# Mutating an antibody Fv against a YdhG-like protein

This site on a YdhG-like domain-containing protein mixes aromatic rings, basic side chains and exposed backbone. A binder has to cover the nonpolar surfaces while offering partners to the polar groups it takes out of water.

Target: MDSVQEYIDAIAPGHRSLFDRVSGLILEEFPQASVALSYGMPTYRVEKRRLHVGVWQHGVSIYGWGTDRDGGFSSRHPTLISGKATIRLRSKDTAVVTDDELRALIRAALRA

Starting Fv: VH: QVQLQESGPGLVKPSQTLSLTCSFSGFSIDDEDTANGWIRQPSGKGLEWLAYILYDDIKYYNPSLKSRLTISKDTSKNQVSLKITSVTAADTAVYFCARDEGGSWEYWGQGTLVTVSS VL: DIQMTQSTSSLSASVGDRVTITCRASQRFGDNLAWYQQKPGKAVKLLIYYANKLQSGVPSRFSGSGSGTDYTLTISSLQQEDFATYFCQQEGLYGVTFGQGTKLEIK

The two are predicted to dock like this:
Amino acid sequence: MDSVQEYIDAIAPGHRSLFDRVSGLILEEFPQASVALSYGMPTYRVEKRRLHVGVWQHGVSIYGWGTDRDGGFSSRHPTLISGKATIRLRSKDTAVVTDDELRALIRAALRA
Amino acid sequence: QVQLQESGPGLVKPSQTLSLTCSFSGFSIDDEDTANGWIRQPSGKGLEWLAYILYDDIKYYNPSLKSRLTISKDTSKNQVSLKITSVTAADTAVYFCARDEGGSWEYWGQGTLVTVSS
Amino acid sequence: DIQMTQSTSSLSASVGDRVTITCRASQRFGDNLAWYQQKPGKAVKLLIYYANKLQSGVPSRFSGSGSGTDYTLTISSLQQEDFATYFCQQEGLYGVTFGQGTKLEIK
């Protein structure tokens, strides 16, 4: 079992489906992305661009995007932004963010 | 242009706390999707990672040393610091700071020697 | 804890030779594997990241390969300036570990 799968297997059941949703959308948009652990969490890399997807107390966190590379996500969802550059999705309220919005974020962050 | 400069005490007595500071120029320690941290090399030995801190203040420590390590940053000074408590001769090493910008540790300082001796 | 083993501590080669340096992990970690060059008095230099990606500014004679637990750094035509110690590094669930290093000596 590699480190990525070990992390995923340890995700609390209440957060697993949200994690799989985000992970699935990344791999649908970028099937060529490689996956490894970096910064202690699953990291999806296309060339030098990367997104880090981890679990926080109430859901899934997304790192590695920037405000000029997020497809407008932080402007539309300022209450989902933690600190300087962390998106924190909540497992109890997944309808707040659509799959199309997540795809736009993913494309903006990982496109060269 | 891009420079990392370690600053340390040179000599520390056993049981004391070792304090190190890395000053960064040419970029910010808060640049998005970056990490900055510390690696050491005892004389004639391999490299040992100590800790790193992310741009958003998340910290990671070498598990075998975690109880003795504290990493912090000061954004206003553009500096990353490391403290190592209860030092022994085994902590004698060259200490490097380094920065990860998406590949791996792309930038390293020149290192500063710290000797733990009575 | 993932241990990185470089089975060869030193090797000698001549300018122009093809050189391979190997690195083995104690378990899979997802290919976040880097190679570094260390010379006395110089900053450590990143050569290869993510197992096989060449860092900007590194000569194309350097290449990385491997996956899973077995990784190789290759220098296709050794140059005088390639005398150095080379080490691998992984990042995984339990943090960062380095191989012990392989000192490359030029005959």

All structures and outcomes here are computed, and none is measured. Numbering is sequential along each chain. Binder residues carry VH or VL, and residues without a prefix belong to the target.

## 1. VH G103W

For binding to the target, VH G103W is predicted to be beneficial. The CDR-H3 glycine only grazes Arg45, Lys48 and Arg50, whereas tryptophan lies against Glu47 and Lys48, plausibly covering their aliphatic portions. This variant becomes the incumbent, the best design so far and the base for further mutation.

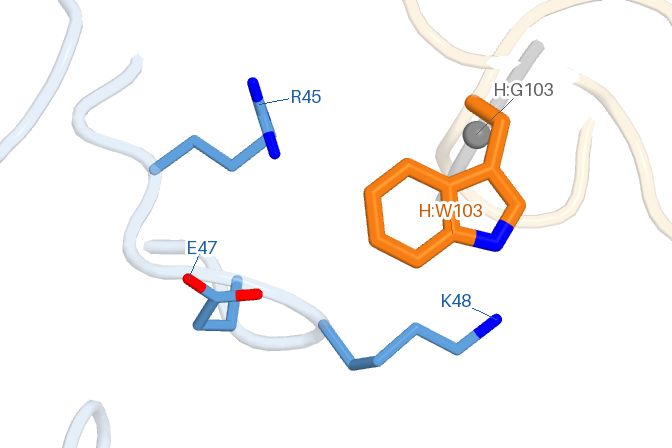
VH G103W (old side chain gray, new orange) beside target Arg45, Glu47 and Lys48 (blue). Dashes in these pictures mark polar contacts in a single prediction; only those that persist from model to model count as bonds in the text.

## 2. VH G102E, VL G30L, VL N32H

Logged VH G102E, VL G30L and VL N32H. Predicted affinity: much worsened. In the incumbent, the VH Gly102 backbone hydrogen-bonds to Arg50, VL Asn32 bonds to the Leu37 backbone, and VL Gly30 skims Val35 and Ala36. Larger side chains may crowd these spots, but the variant has no reliable pose to inspect.

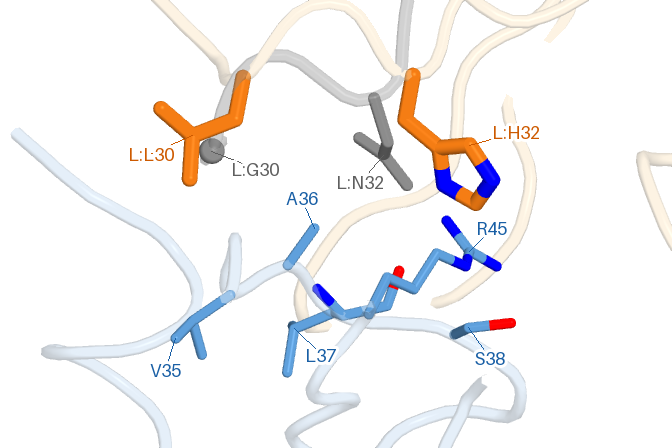
VL N32H and G30L near target Val35 to Ser38 and Arg45.

## 3. VH Y52R

Once VH Y52R is introduced, the modelled interaction weakens sharply. The CDR-H2 tyrosine rests on Tyr39 and hydrogen-bonds to the backbone of Tyr39 and Gly40. Flexible, charged arginine probably cannot reproduce that fit, though its placement is uncertain.

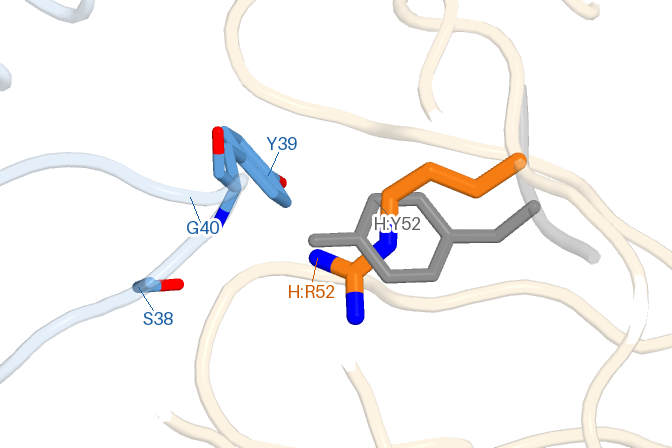
VH Y52R beside target Ser38, Tyr39 and Gly40.

## 4. VH D56K

VH D56K is detrimental to predicted binding. Either side chain at this CDR-H2 position meets Tyr63, but lysine loses aspartate's hydrogen bond to Thr86. That loss, or added positive charge near a basic surface, may explain the decline.

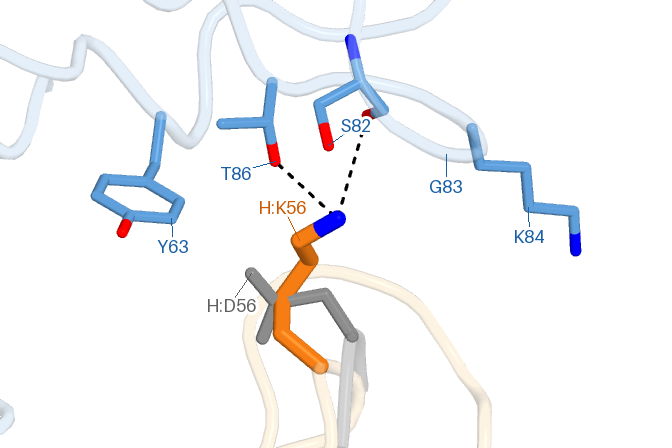
VH D56K near target Tyr63, Lys84 and Thr86.

## 5. VL F29N

Logged VL F29N. Predicted affinity: greatly improved. The CDR-L1 phenylalanine makes only glancing contact, while asparagine settles against Ser3, Ala36 and Leu37 and hydrogen-bonds to the Leu37 backbone. Nearby, VL Gln27 gains contact with Met1 and a bond to Ser3, and VL Arg28 pairs backbone to backbone with Met1. The smaller, polar residue seems to let the loop seat closely. This is the new incumbent.

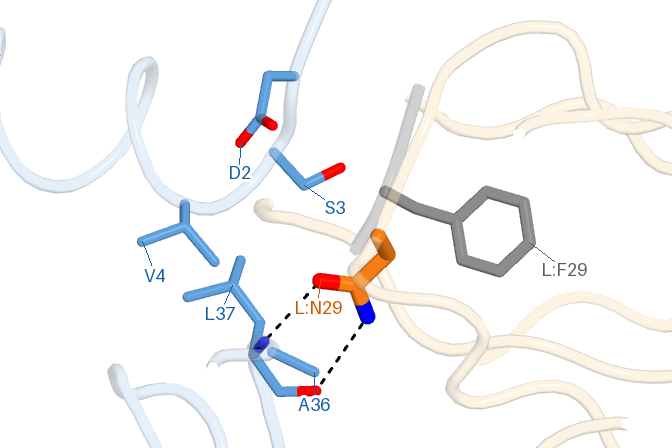
VL F29N among target Ser3, Ala36 and Leu37.

## 6. VH Y52L, VL N32F, VL G92Q

Once VH Y52L, VL N32F and VL G92Q are introduced, the computed interaction weakens greatly. VH Leu52 still touches Tyr39 but cannot bond to Gly40. VL Phe32 spreads over Ser34 to Ala36 and Arg45, giving up the Leu37 bond. Although VL Gln92 gains a backbone bond to Tyr39, the pose shifts and VH Asp33 loses its polar links to Tyr39, Arg50 and His52. No single mutation can be blamed.

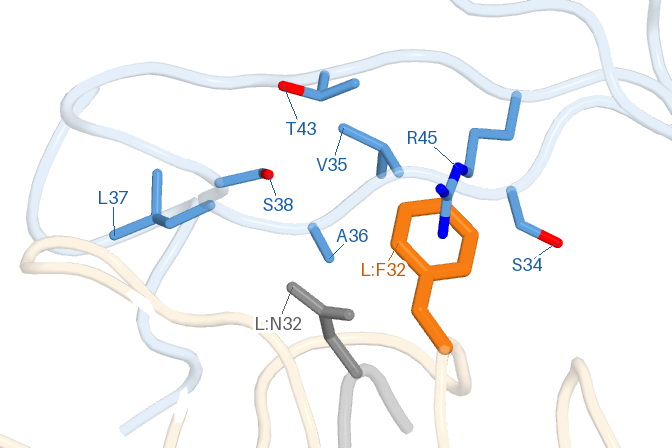
VL N32F against target Ser34 to Ser38 and Arg45.

## 7. VH T34A, VH Y60N, VL R28F

For predicted binding, VH T34A, VH Y60N and VL R28F are together neutral. VH Ala34 stays marginal, and VH Asn60 keeps tyrosine's bond to the Tyr39 backbone without its ring contacts. VL Phe28 loses the Met1 bond but meets Asp2 and retains backbone bonding to Ser3. The exchanges appear to balance, and the incumbent stays.

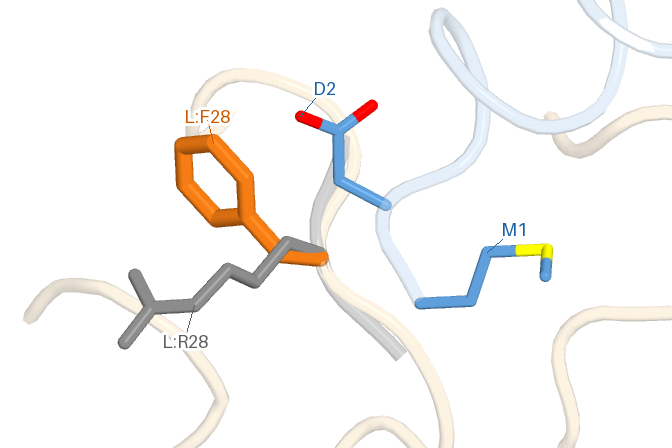
VL R28F beside target Met1 and Asp2.

## 8. VH D33H, VL Y50E, VL E91M

Logged VH D33H, VL Y50E and VL E91M. Predicted affinity: worsened. VH His33 engages Gly64 and Trp65 but gives up aspartate's Arg50 salt bridge and His52 hydrogen bond. VL Met91 loses glutamate's bonds to the Tyr39 and Gly40 backbone. VL Glu50 trades packing against Arg45 for a salt bridge to Arg50, apparently too little to compensate.

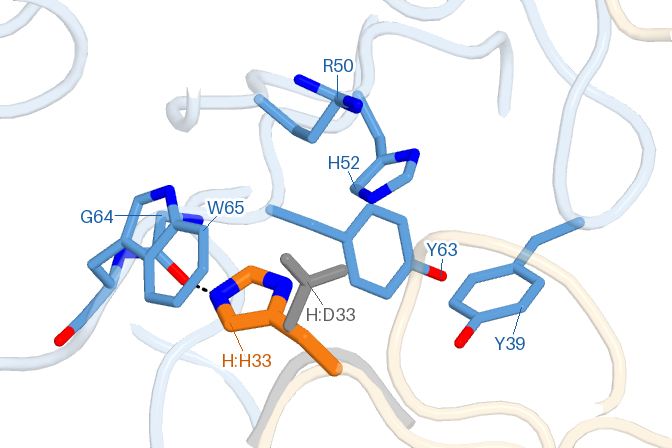
VH D33H among target Arg50, His52, Gly64 and Trp65.

## 9. VH Y60R

With VH Y60R introduced, the modelled interaction persists about unaltered. Arginine keeps contact with Gly40 but loses the packing and backbone bond at Tyr39, which suggests that this CDR-H2 tyrosine is dispensable. The mutation is not carried forward.

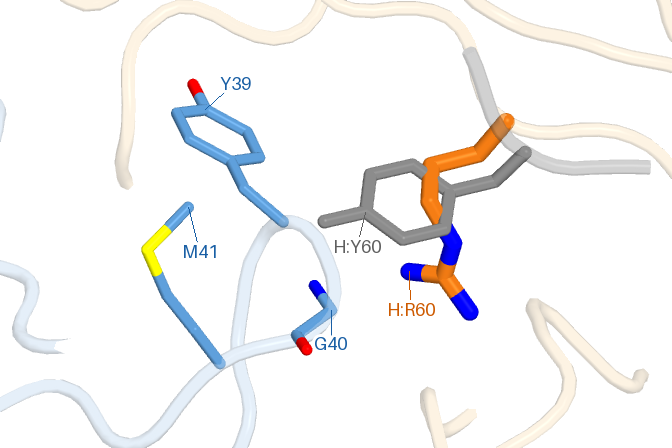
VH Y60R beside target Tyr39, Gly40 and Met41.

## 10. VL G92Q

VL G92Q alone is predicted to be neutral for binding and is not kept. Glycine and glutamine both merely brush Ser3 and Leu37 from CDR-L3. The drop in variant 6 therefore more likely comes from the other mutations or from the combination.

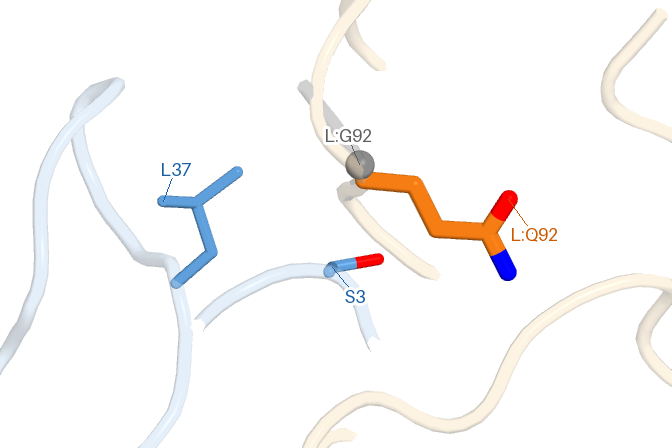
VL G92Q near target Ser3 and Leu37.

## 11. VH D30V

Logged VH D30V. Predicted affinity: maintained. This CDR-H1 aspartate forms a salt bridge with Lys84 in the starting model but hardly reaches it in the incumbent. Valine is similarly peripheral, and the incumbent stands.

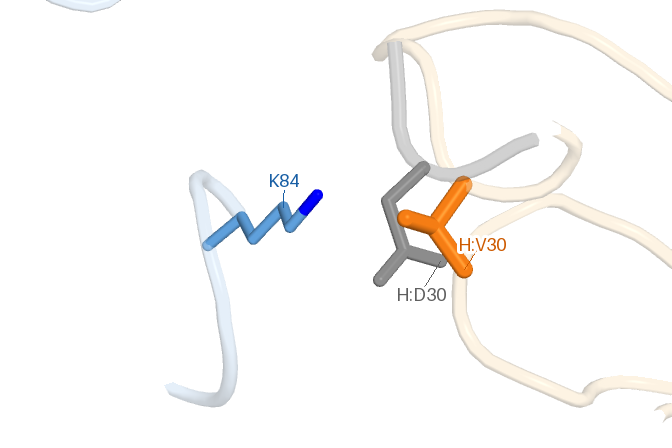
VH D30V near target Lys84.

## 12. VH D30N, VH I58L, VL E91L

Once VH D30N, VH I58L and VL E91L are introduced, the predicted interaction weakens severely. VH Asn30 has no stable contact, and VH Leu58 largely loses isoleucine's hold on Tyr63. VL Leu91 still meets Ser38 but drops the bonds to Tyr39 and Gly40, while VH Asp33 and VH Tyr52 also lose bonds to that loop. Unpaired backbone is a plausible cost, though the mutations are not separated.

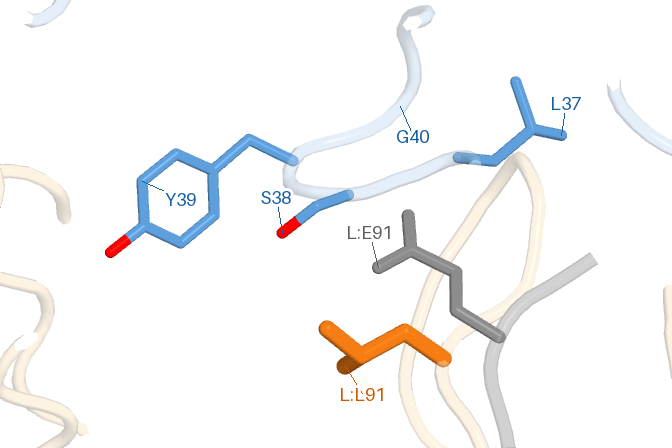
VL E91L beside target Leu37 to Gly40.

## 13. VH D100W, VH E101W, VH W103F

For computed binding, VH D100W, E101W and W103F are jointly neutral. VH Trp100 stays against Tyr39 but bonds to Ser38 instead, VH Trp101 reaches Arg50, and VH Phe103 leaves Lys48 for Ala36 to Ser38, Thr43 and Arg45. The added bulk seems to redistribute contacts without net benefit, and none of it is retained.

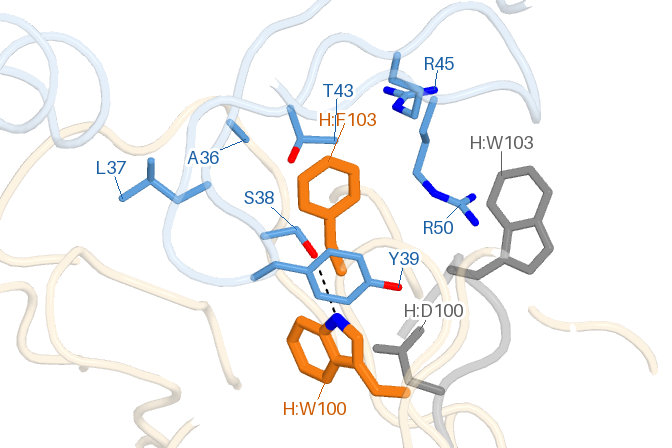
VH W103F and D100W near target Ser38, Tyr39 and Arg45, with the old binder overlaid on the new pose.

## 14. VH E32V, VH Y55W, VH W103G

Logged VH E32V, Y55W and W103G. Predicted affinity: improved. Glutamate and tyrosine only skim the target here. VH Val32 now packs against Gly64, Lys84 and Ala85, while VH Trp55 spans Tyr39, Tyr63, Gly64 and Lys84 and hydrogen-bonds to the Lys84 backbone. Returning to VH Gly103 gives up the Lys48 contact. The new packing plausibly outweighs that loss, although the credit cannot be divided. All three mutations enter the incumbent.

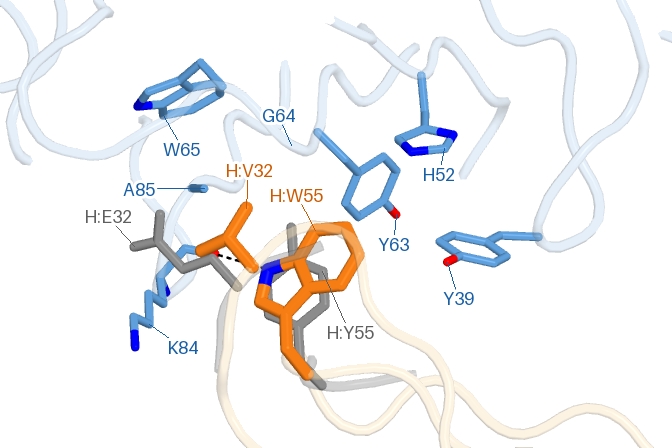
VH Y55W and E32V among target Tyr39, Tyr63, Gly64, Lys84 and Ala85.

## 15. VH D100H

Once VH D100H is introduced, the modelled interaction is essentially unchanged. Histidine reproduces aspartate's packing and hydrogen bonding with Tyr39, so negative charge seems unnecessary at this CDR-H3 position. Some neighboring contacts lapse, and the incumbent keeps aspartate.

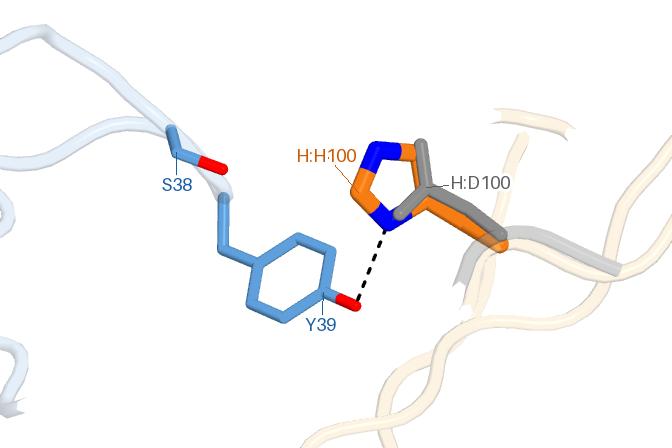
VH D100H beside target Ser38 and Tyr39.

## 16. VL L93R

VL L93R is neutral for predicted binding and is set aside. The CDR-L3 leucine lies against Glu6, Tyr7 and Leu37, whereas arginine only grazes Glu6, Ala10 and Leu37. The contacts do not explain why this loss is tolerated.

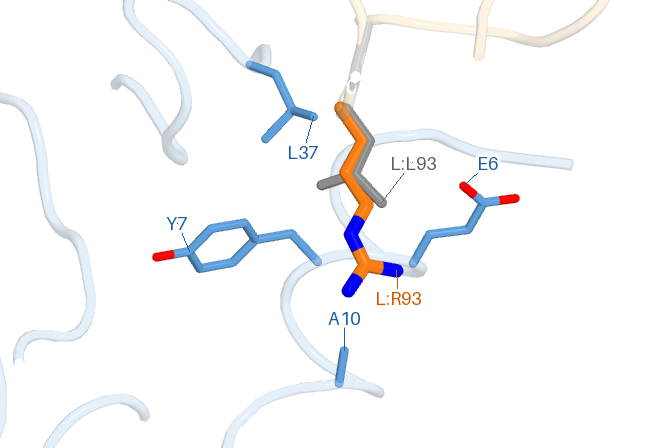
VL L93R near target Glu6, Tyr7, Ala10 and Leu37.

## 17. VH D31E, VL N32E, VL E91D

Logged VH D31E, VL N32E and VL E91D. Predicted affinity: maintained. VH position 31 makes no lasting contact either way. VL Glu32 exchanges the Leu37 bond for a salt bridge with Arg45, perhaps offsetting the loop bonds lost by the shorter VL Asp91. The incumbent is unchanged.

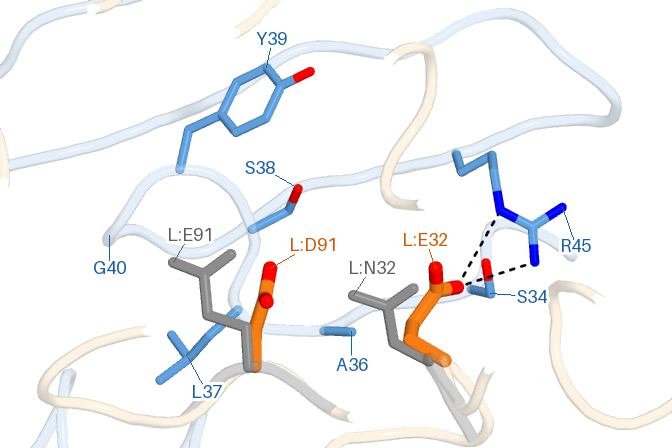
VL N32E and E91D near target Ala36 to Gly40 and Arg45.

## 18. VL L93I

With VL L93I introduced, the computed interaction holds about level. Isoleucine, similar in size and hydrophobicity, covers Glu6, Tyr7 and Leu37 as leucine does. VL Asn32 loses its Leu37 bond at no evident cost. Leucine stays.

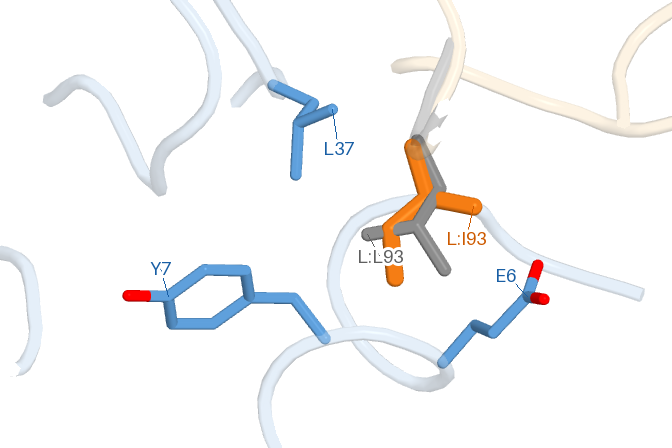
VL L93I against target Glu6, Tyr7 and Leu37.

## The best design and what the target favors

Variant 14 is best overall, with predicted binding far better than the start. It differs from the start by VH E32V, VH Y55W and VL F29N, and its interface is modelled with confidence.

Final Fv: VH: QVQLQESGPGLVKPSQTLSLTCSFSGFSIDDVDTANGWIRQPSGKGLEWLAYILWDDIKYYNPSLKSRLTISKDTSKNQVSLKITSVTAADTAVYFCARDEGGSWEYWGQGTLVTVSS VL: DIQMTQSTSSLSASVGDRVTITCRASQRNGDNLAWYQQKPGKAVKLLIYYANKLQSGVPSRFSGSGSGTDYTLTISSLQQEDFATYFCQQEGLYGVTFGQGTKLEIK

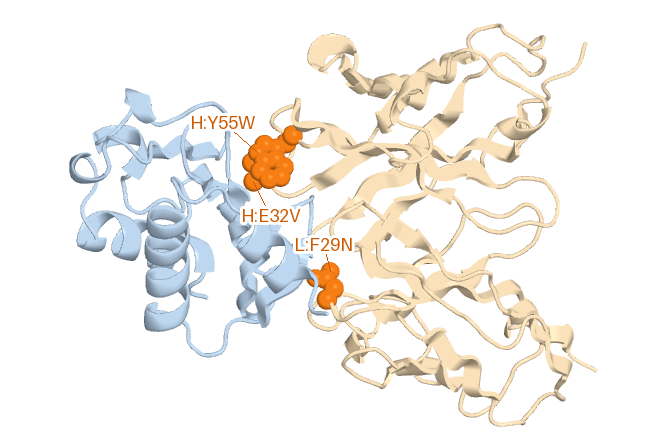
The final complex, with the target pale blue, the binder pale orange and side chains that differ from the start as orange spheres.

The predictions favor a binder that surrounds Tyr39 and hydrogen-bonds to the nearby backbone. The clearest preferences are tyrosine at VH 52, a small amide at VL 29 facing Leu37, and aspartate over lysine at VH 56 near Thr86. Valine at VH 32 and tryptophan at VH 55 are favored as part of one combination, covering the surface around Gly64 and Lys84. Tryptophan at VH 103 helps alone but is not required.

VH 30, VH 60, VH 100, VL 92 and VL 93 tolerate the single mutations tried. The predictions argue against arginine at VH 52 and phenylalanine at VL 29. More tentatively, since the evidence comes from combined mutations, they favor keeping an acid at VH 33 against Arg50 and avoiding rings at VL 32 and nonpolar side chains at VL 91.